The target is large ribosomal subunit protein eL30 from the DPANN group.

Target sequence: MDVNIEIRRAVDTGKVDFGEKQTEKNILKGNGELIIISSNAKKLLKERLEHYSKLSEIPFYEFPGTSNELGSVCGKPFAVSVMTVLNKGKSKIIEIKDTEQTTKKKVTRKNPKKTTKKTVKDK

Starting binder sequence: NEEYRNIVRIIREYLRYLDQREEPGRDELREEAYEELIDYYEKLGDRRGVRESRRKLRRVRRRMAQ

Modelled complex:
Amino acid sequence: MDVNIEIRRAVDTGKVDFGEKQTEKNILKGNGELIIISSNAKKLLKERLEHYSKLSEIPFYEFPGTSNELGSVCGKPFAVSVMTVLNKGKSKIIEIKDTEQTTKKKVTRKNPKKTTKKTVKDK
Amino acid sequence: NEEYRNIVRIIREYLRYLDQREEPGRDELREEAYEELIDYYEKLGDRRGVRESRRKLRRVRRRMAQ
């Protein structure tokens, strides 16, 4: 799935809250279907909210971009360090929790350097 | 009340988690957690919880001032 499209669809057709304070309150109350945090969020904030999310049994997803990029994906003129998806709307964003847990780029190495292809040295 | 008790339970479990990981910088997390814990104990009317949490918060703040 295209994560950016699905995040925006959740914003446009569902219900979300932005910001650290609102997200923390949502998590502690058990409200929300998914928590999304930017990759450049402060480490201590991420650790706290991730642990609260685990205890509240709400999926926690780290967006692979900055808070500025996440804000742009959401169509907002401000940076988004963290957000709550309260309702996915028409999006498929909830499915990301199952995909992201084991996301490794499926680097299809047809050839892990064991194949002795003739190499041409160049500089 | 049940919602507030569940919130208190979550914050206390988080504080136990922090105590198992004695890394530098943990006191800022403890301070925030105790401040919230006090707020929810007050909403519950749990005076013992408030007093105990305030005592622990003061201890955390003394360490941070070092």

Every structure and outcome here is a computed prediction, and none is a measurement.

## Candidate 1: I10M

Problem: The starting design is the first reference. Its I10, in helix 1, rests against target L28, Y52 and L55. What is the predicted effect of I10M on binding?

Solution: Negative. No reliable binding pose emerges. Branched isoleucine probably fills this hydrophobic patch better than the longer, more flexible methionine.

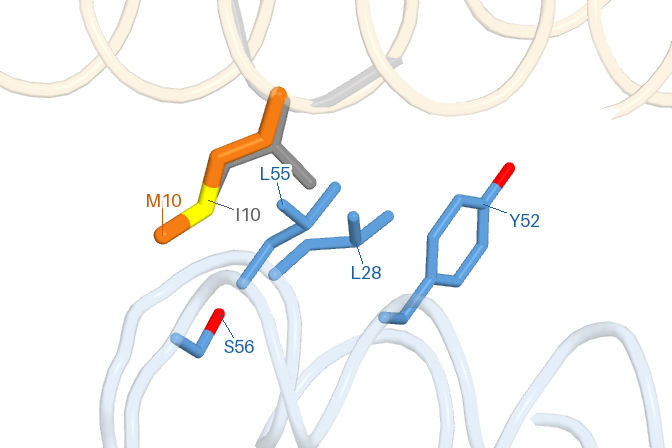
I10M overlaid on the reference pose, with the old side chain gray, the new one orange and target L28, Y52, L55 and S56 blue. Dashes in these pictures mark polar contacts in a single prediction; the discussion ignores those that don't recur across predictions.

## Candidate 2: I7Y

Problem: Binder I7, in helix 1, packs against target L28. Is it correct to say that I7Y outperforms the reference?

Solution: No; it is predicted to underperform, and its placement is uncertain. A bulky ring may suit the space beside L28 less well than a compact aliphatic group.

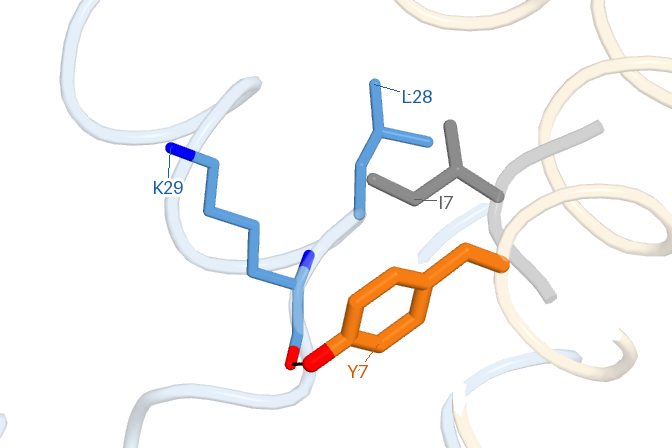
I7Y beside target L28 and K29.

## Candidate 3: E36R

Problem: Binder E36, in helix 2, lies near target E24, another negative charge. Briefly: E36R and binding?

Solution: No clear predicted effect, so E36 stays. R36 only grazes E24, and binder E32 now sits near that acid, perhaps trading one repulsion for another.

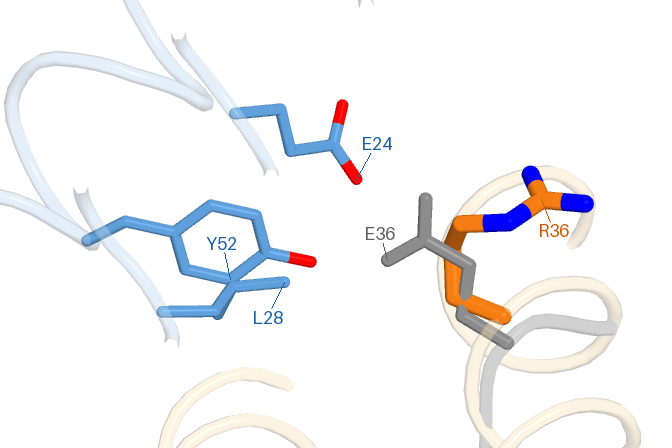
E36R with target E24, L28 and Y52.

## Candidate 4: Y14Q

Problem: Binder Y14, in helix 1, lies against target R48, H51 and Y52. Is Y14Q a gain or a loss for binding?

Solution: Seemingly a loss, by prediction. The binder cannot be placed with confidence, which suggests that glutamine is a poor substitute for a ring among these flat side chains.

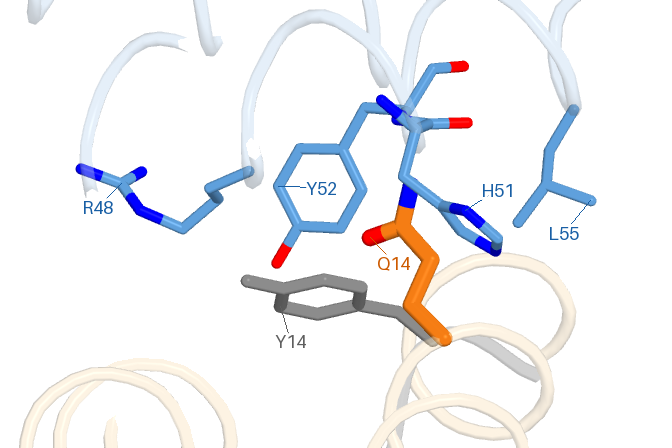
Y14Q overlaid on the reference pose, with target R48, H51, Y52 and L55.

## Candidate 5: Y17N

Problem: Binder Y17, in helix 1, leans on target H51. What is the predicted effect of Y17N on binding?

Solution: Neutral, so Y17 stays. N17 only brushes target L55, and binder I10 loses its packing with target Y52. The contacts do not explain why these losses are tolerated.

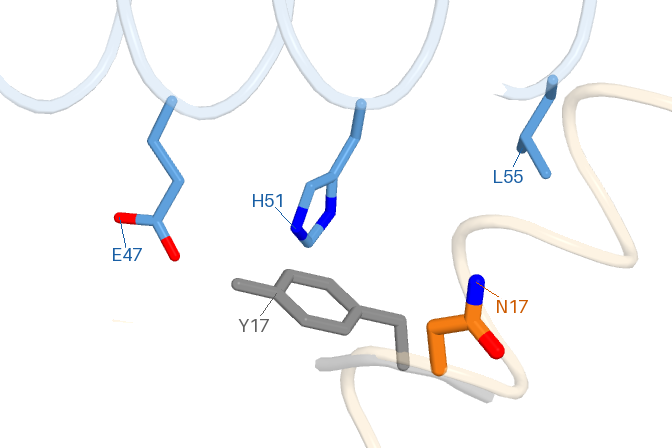
Y17N with target E47, H51 and L55.

## Candidate 6: A33H

Problem: Binder A33, in helix 2, just reaches target Y52. Does A33H outperform the reference?

Solution: No; it is expected to bind less well, and it has no dependable pose. There may be too little room here for a ring.

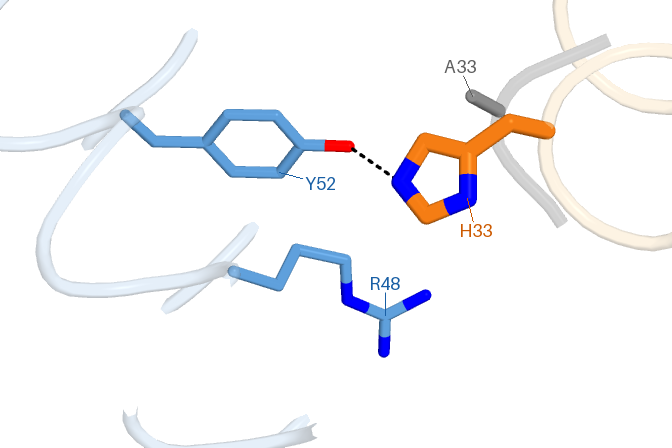
A33H near target R48 and Y52.

## Candidate 7: E32Y

Problem: Binder E32, in helix 2, forms a salt bridge with target R48. Briefly: E32Y and binding?

Solution: It improves predicted binding, and this candidate becomes the reference. Y32 packs against target E24 and R48 and hydrogen-bonds to E24. A broad ring and a donor hydroxyl apparently outweigh the lost salt bridge, and removing an acid near E24 may also help.

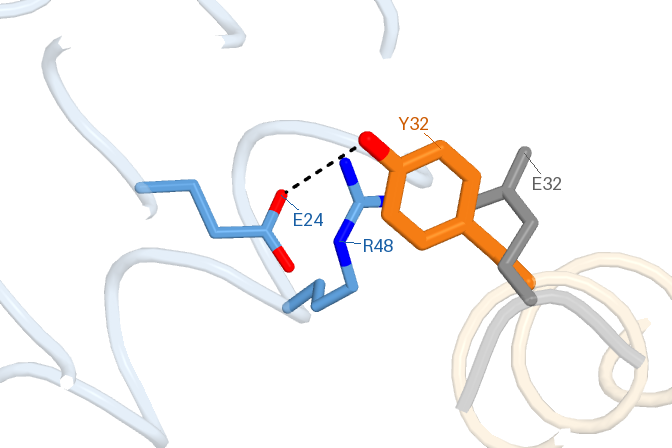
E32Y with target E24 and R48.

## Candidate 8: Y14D+E36Q

Problem: Binder Y14 contacts target R48, H51 and Y52. Binder E36 now touches the like-charged target E24 and hydrogen-bonds to Y52. Would you call Y14D+E36Q a gain or a loss?

Solution: A large predicted loss, with no trustworthy pose. Given Y14Q, losing the ring is the likelier cause, although the two mutations are not separated.

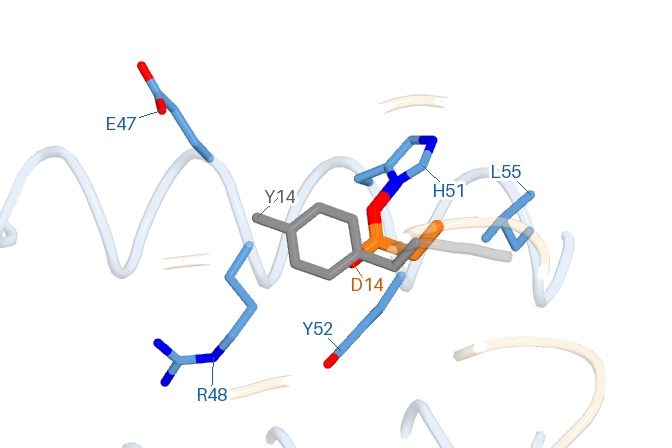
Y14D among target E47, R48, H51, Y52 and L55.

## Candidate 9: Y17A

Problem: Binder Y17 still rests on target H51. What is the computed effect of Y17A on binding?

Solution: Negative. A17 scarcely reaches H51. Since asparagine is tolerated in the starting design, the likely need is for more side chain than a methyl group, though not necessarily a ring.

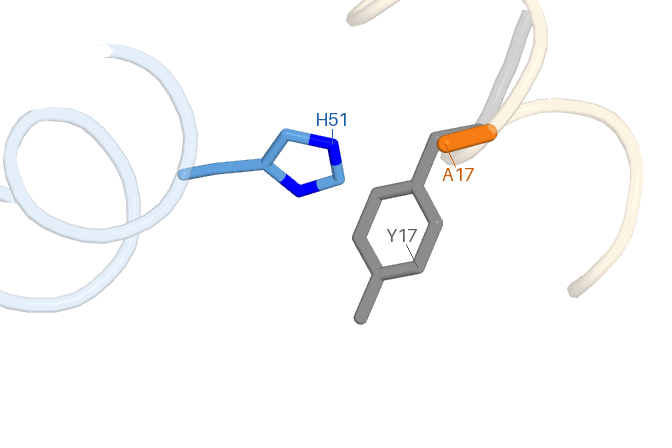
Y17A beside target H51.

## Candidate 10: A33K

Problem: Binder A33 makes only glancing contact with target Y52. Is it correct to say that A33K outperforms the reference?

Solution: No; it is predicted to fall far short, and its pose is unresolved. Together with A33H, this suggests that larger residues crowd the interface. Lysine's charge may also sit badly near target R48.

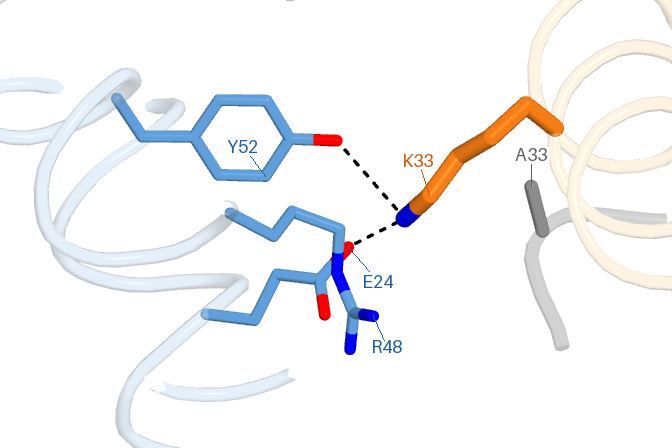
A33K with target E24, R48 and Y52.

## Candidate 11: Y17H+E28L

Problem: Binder Y17 touches target H51, while binder E28, in helix 2, touches target L44. Briefly: Y17H+E28L and binding?

Solution: No clear predicted effect, and neither mutation is kept. H17 and L28 retain the same partners. Pairing leucine with L44 seems to offer no advantage, though opposing effects of the two mutations could cancel.

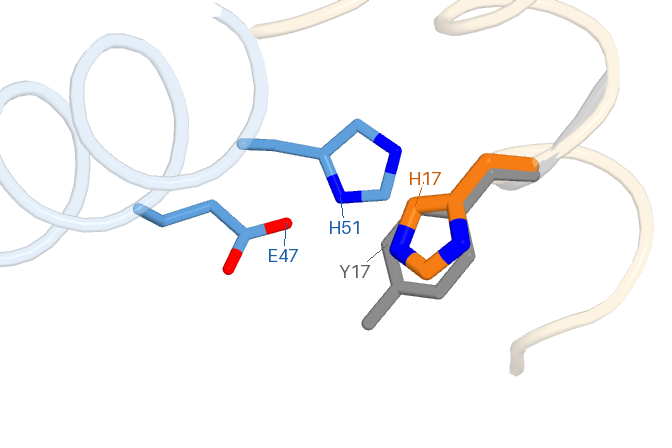
Y17H near target E47 and H51.

## Candidate 12: Y17F

Problem: Y17F removes the hydroxyl from the binder ring that meets target H51. Is that a gain or a loss?

Solution: Seemingly neither; the prediction is a wash, and Y17 stays. F17 still lies against H51, so the hydroxyl probably contributes little.

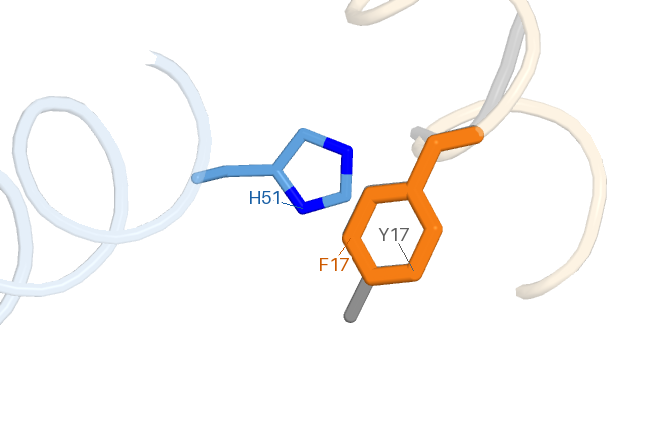
Y17F beside target H51.

## Candidate 13: Y14T

Problem: Binder Y14 spans target R48, H51 and Y52. What is the predicted effect of Y14T on binding?

Solution: Strongly negative. No convincing pose is found. Short, branched threonine probably cannot cover the ring's surface, and it is also less suited to a helix.

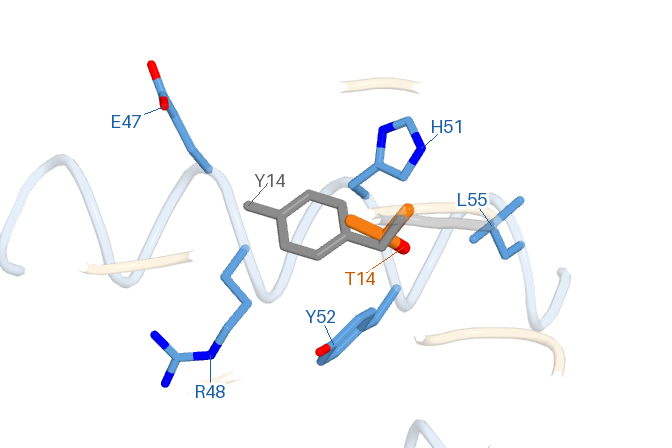
Y14T overlaid on the reference pose, with target E47, R48, H51, Y52 and L55.

## Candidate 14: E13A+E22D

Problem: In the reference, binder E13, in helix 1, only skims target L55, and binder E22, in a loop, has no lasting target contact. Does E13A+E22D outperform the reference?

Solution: Yes; it is predicted to bind better, and both mutations enter the new reference. A13 packs against L55, while D22 still has no steady partner. Nonpolar, helix-favoring alanine plausibly suits the leucine better than glutamate does, but neither mutation is tested alone.

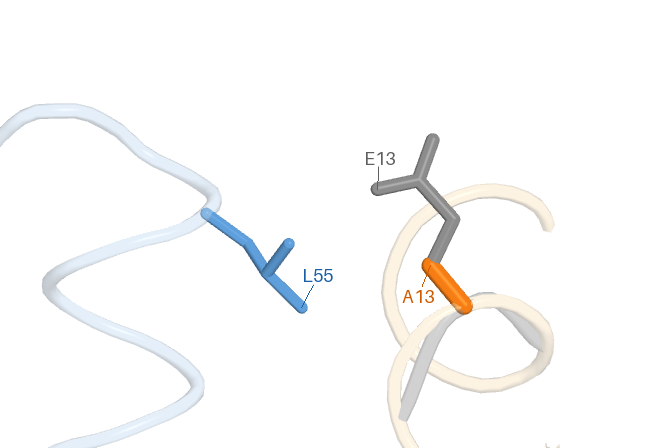
E13A beside target L55, with the old binder overlaid on the new pose.

## Candidate 15: Y14H

Problem: Binder Y14 still sits against target R48, H51 and Y52. Briefly: Y14H and binding?

Solution: It improves modelled binding and becomes the reference. H14 gives up packing with R48, keeps it with H51 and Y52, and adds a hydrogen bond to H51. Unlike glutamine, aspartate and threonine, histidine retains an aromatic ring, which probably holds a polar nitrogen where H51 can use it.

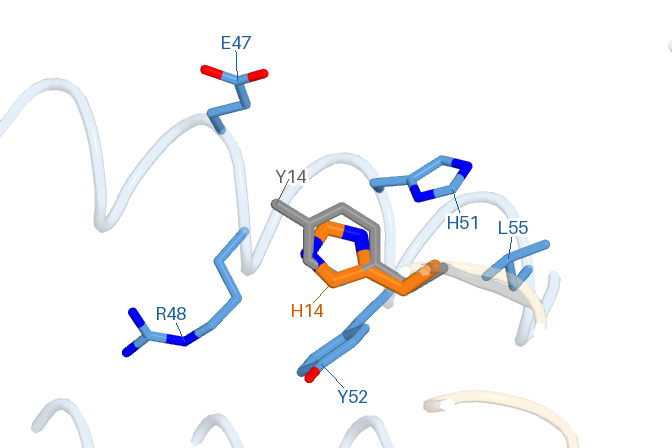
Y14H among target E47, R48, H51, Y52 and L55.

## Candidate 16: Q20R

Problem: Binder Q20, in helix 1, makes no consistent contact with the target. Would you call Q20R a gain or a loss?

Solution: Seemingly neither; predicted binding is about the same, and Q20 stays. R20 finds no stable partner either, presumably because it lies outside the interface.

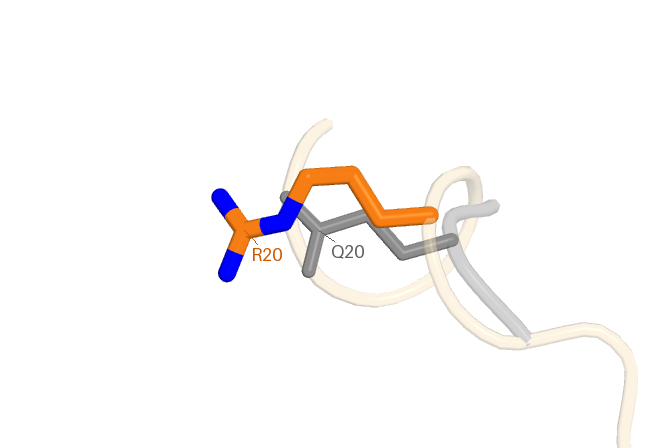
Q20R, with no target residue close enough to draw.

## Candidate 17: I7Y+L29P

Problem: Binder I7 meets target L28, and binder L29, in helix 2, nestles against target L44, E47 and R48. What is the predicted effect of I7Y+L29P on binding?

Solution: Strongly negative. Y7 touches target L28 and K29, while P29 keeps only L44. Binder H14 gains packing with R48, and binder Y32 gains a hydrogen bond to R48 but stops packing against target E24. Proline likely distorts helix 2, but I7Y is unfavorable alone, so both may contribute.

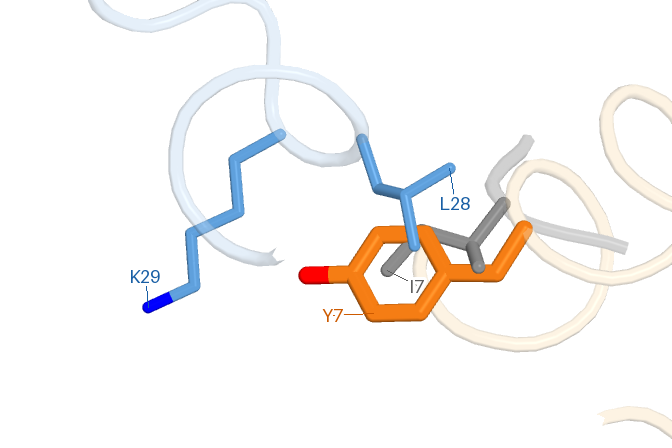
I7Y with target L28 and K29.

## Candidate 18: E3Y

Problem: Binder E3, early in helix 1, lies against target K29. Is it correct to say that E3Y outperforms the reference?

Solution: No; it is predicted to underperform by a wide margin. Y3 holds no steady contact with the target. Glutamate may complement the lysine's positive charge, although no salt bridge is modelled and the lost packing hardly explains so large a drop.

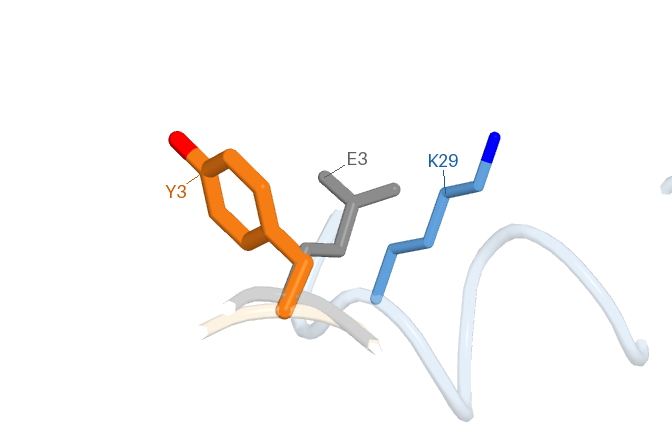
E3Y with target K29.

## What the predictions favor

The best design is candidate 15, which carries E13A+Y14H+E22D+E32Y. It has a confidently modelled interface and is predicted to bind far better than the start.

Final binder sequence: NEEYRNIVRIIRAHLRYLDQRDEPGRDELREYAYEELIDYYEKLGDRRGVRESRRKLRRVRRRMAQ

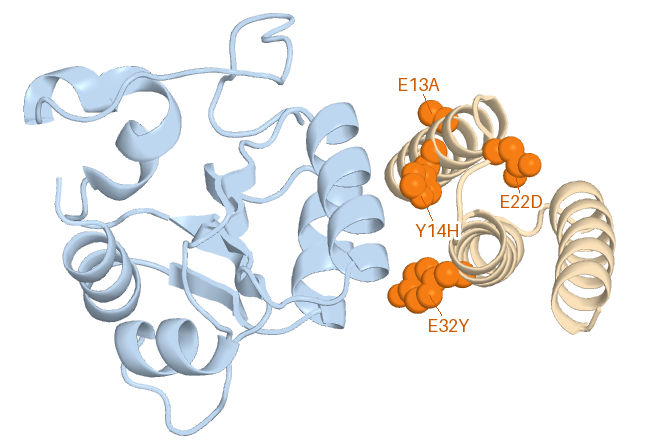
The final complex, with the target pale blue, the binder pale orange and side chains that differ from the start as orange spheres.

The predictions favor two binder helices laid against the target's helical surface. On helix 1, they favor compact hydrophobic residues, I7 and I10, over the patch formed by target L28 and L55. A13 also fits against L55, though its benefit is seen only alongside E22D. Binder position 14 appears to need an aromatic ring against target H51 and Y52, with hydrogen-bonding histidine the best tried. Position 17 is more permissive, but alanine seems too small. Binder E3 is best kept beside target K29.

On helix 2, the predictions favor a tyrosine at 32 spanning target E24 and R48, a small residue at 33, and probably L29 against target L44, E47 and R48. Binder R26 keeps a salt bridge with target E47, though its importance is untested. Reversing the charge at binder position 36 or adding one at 20 brings no expected gain. The changes to avoid are tyrosine at 3 or 7, methionine at 10, loss of the ring at 14, alanine at 17, bulk at 33 and, most likely, proline within helix 2.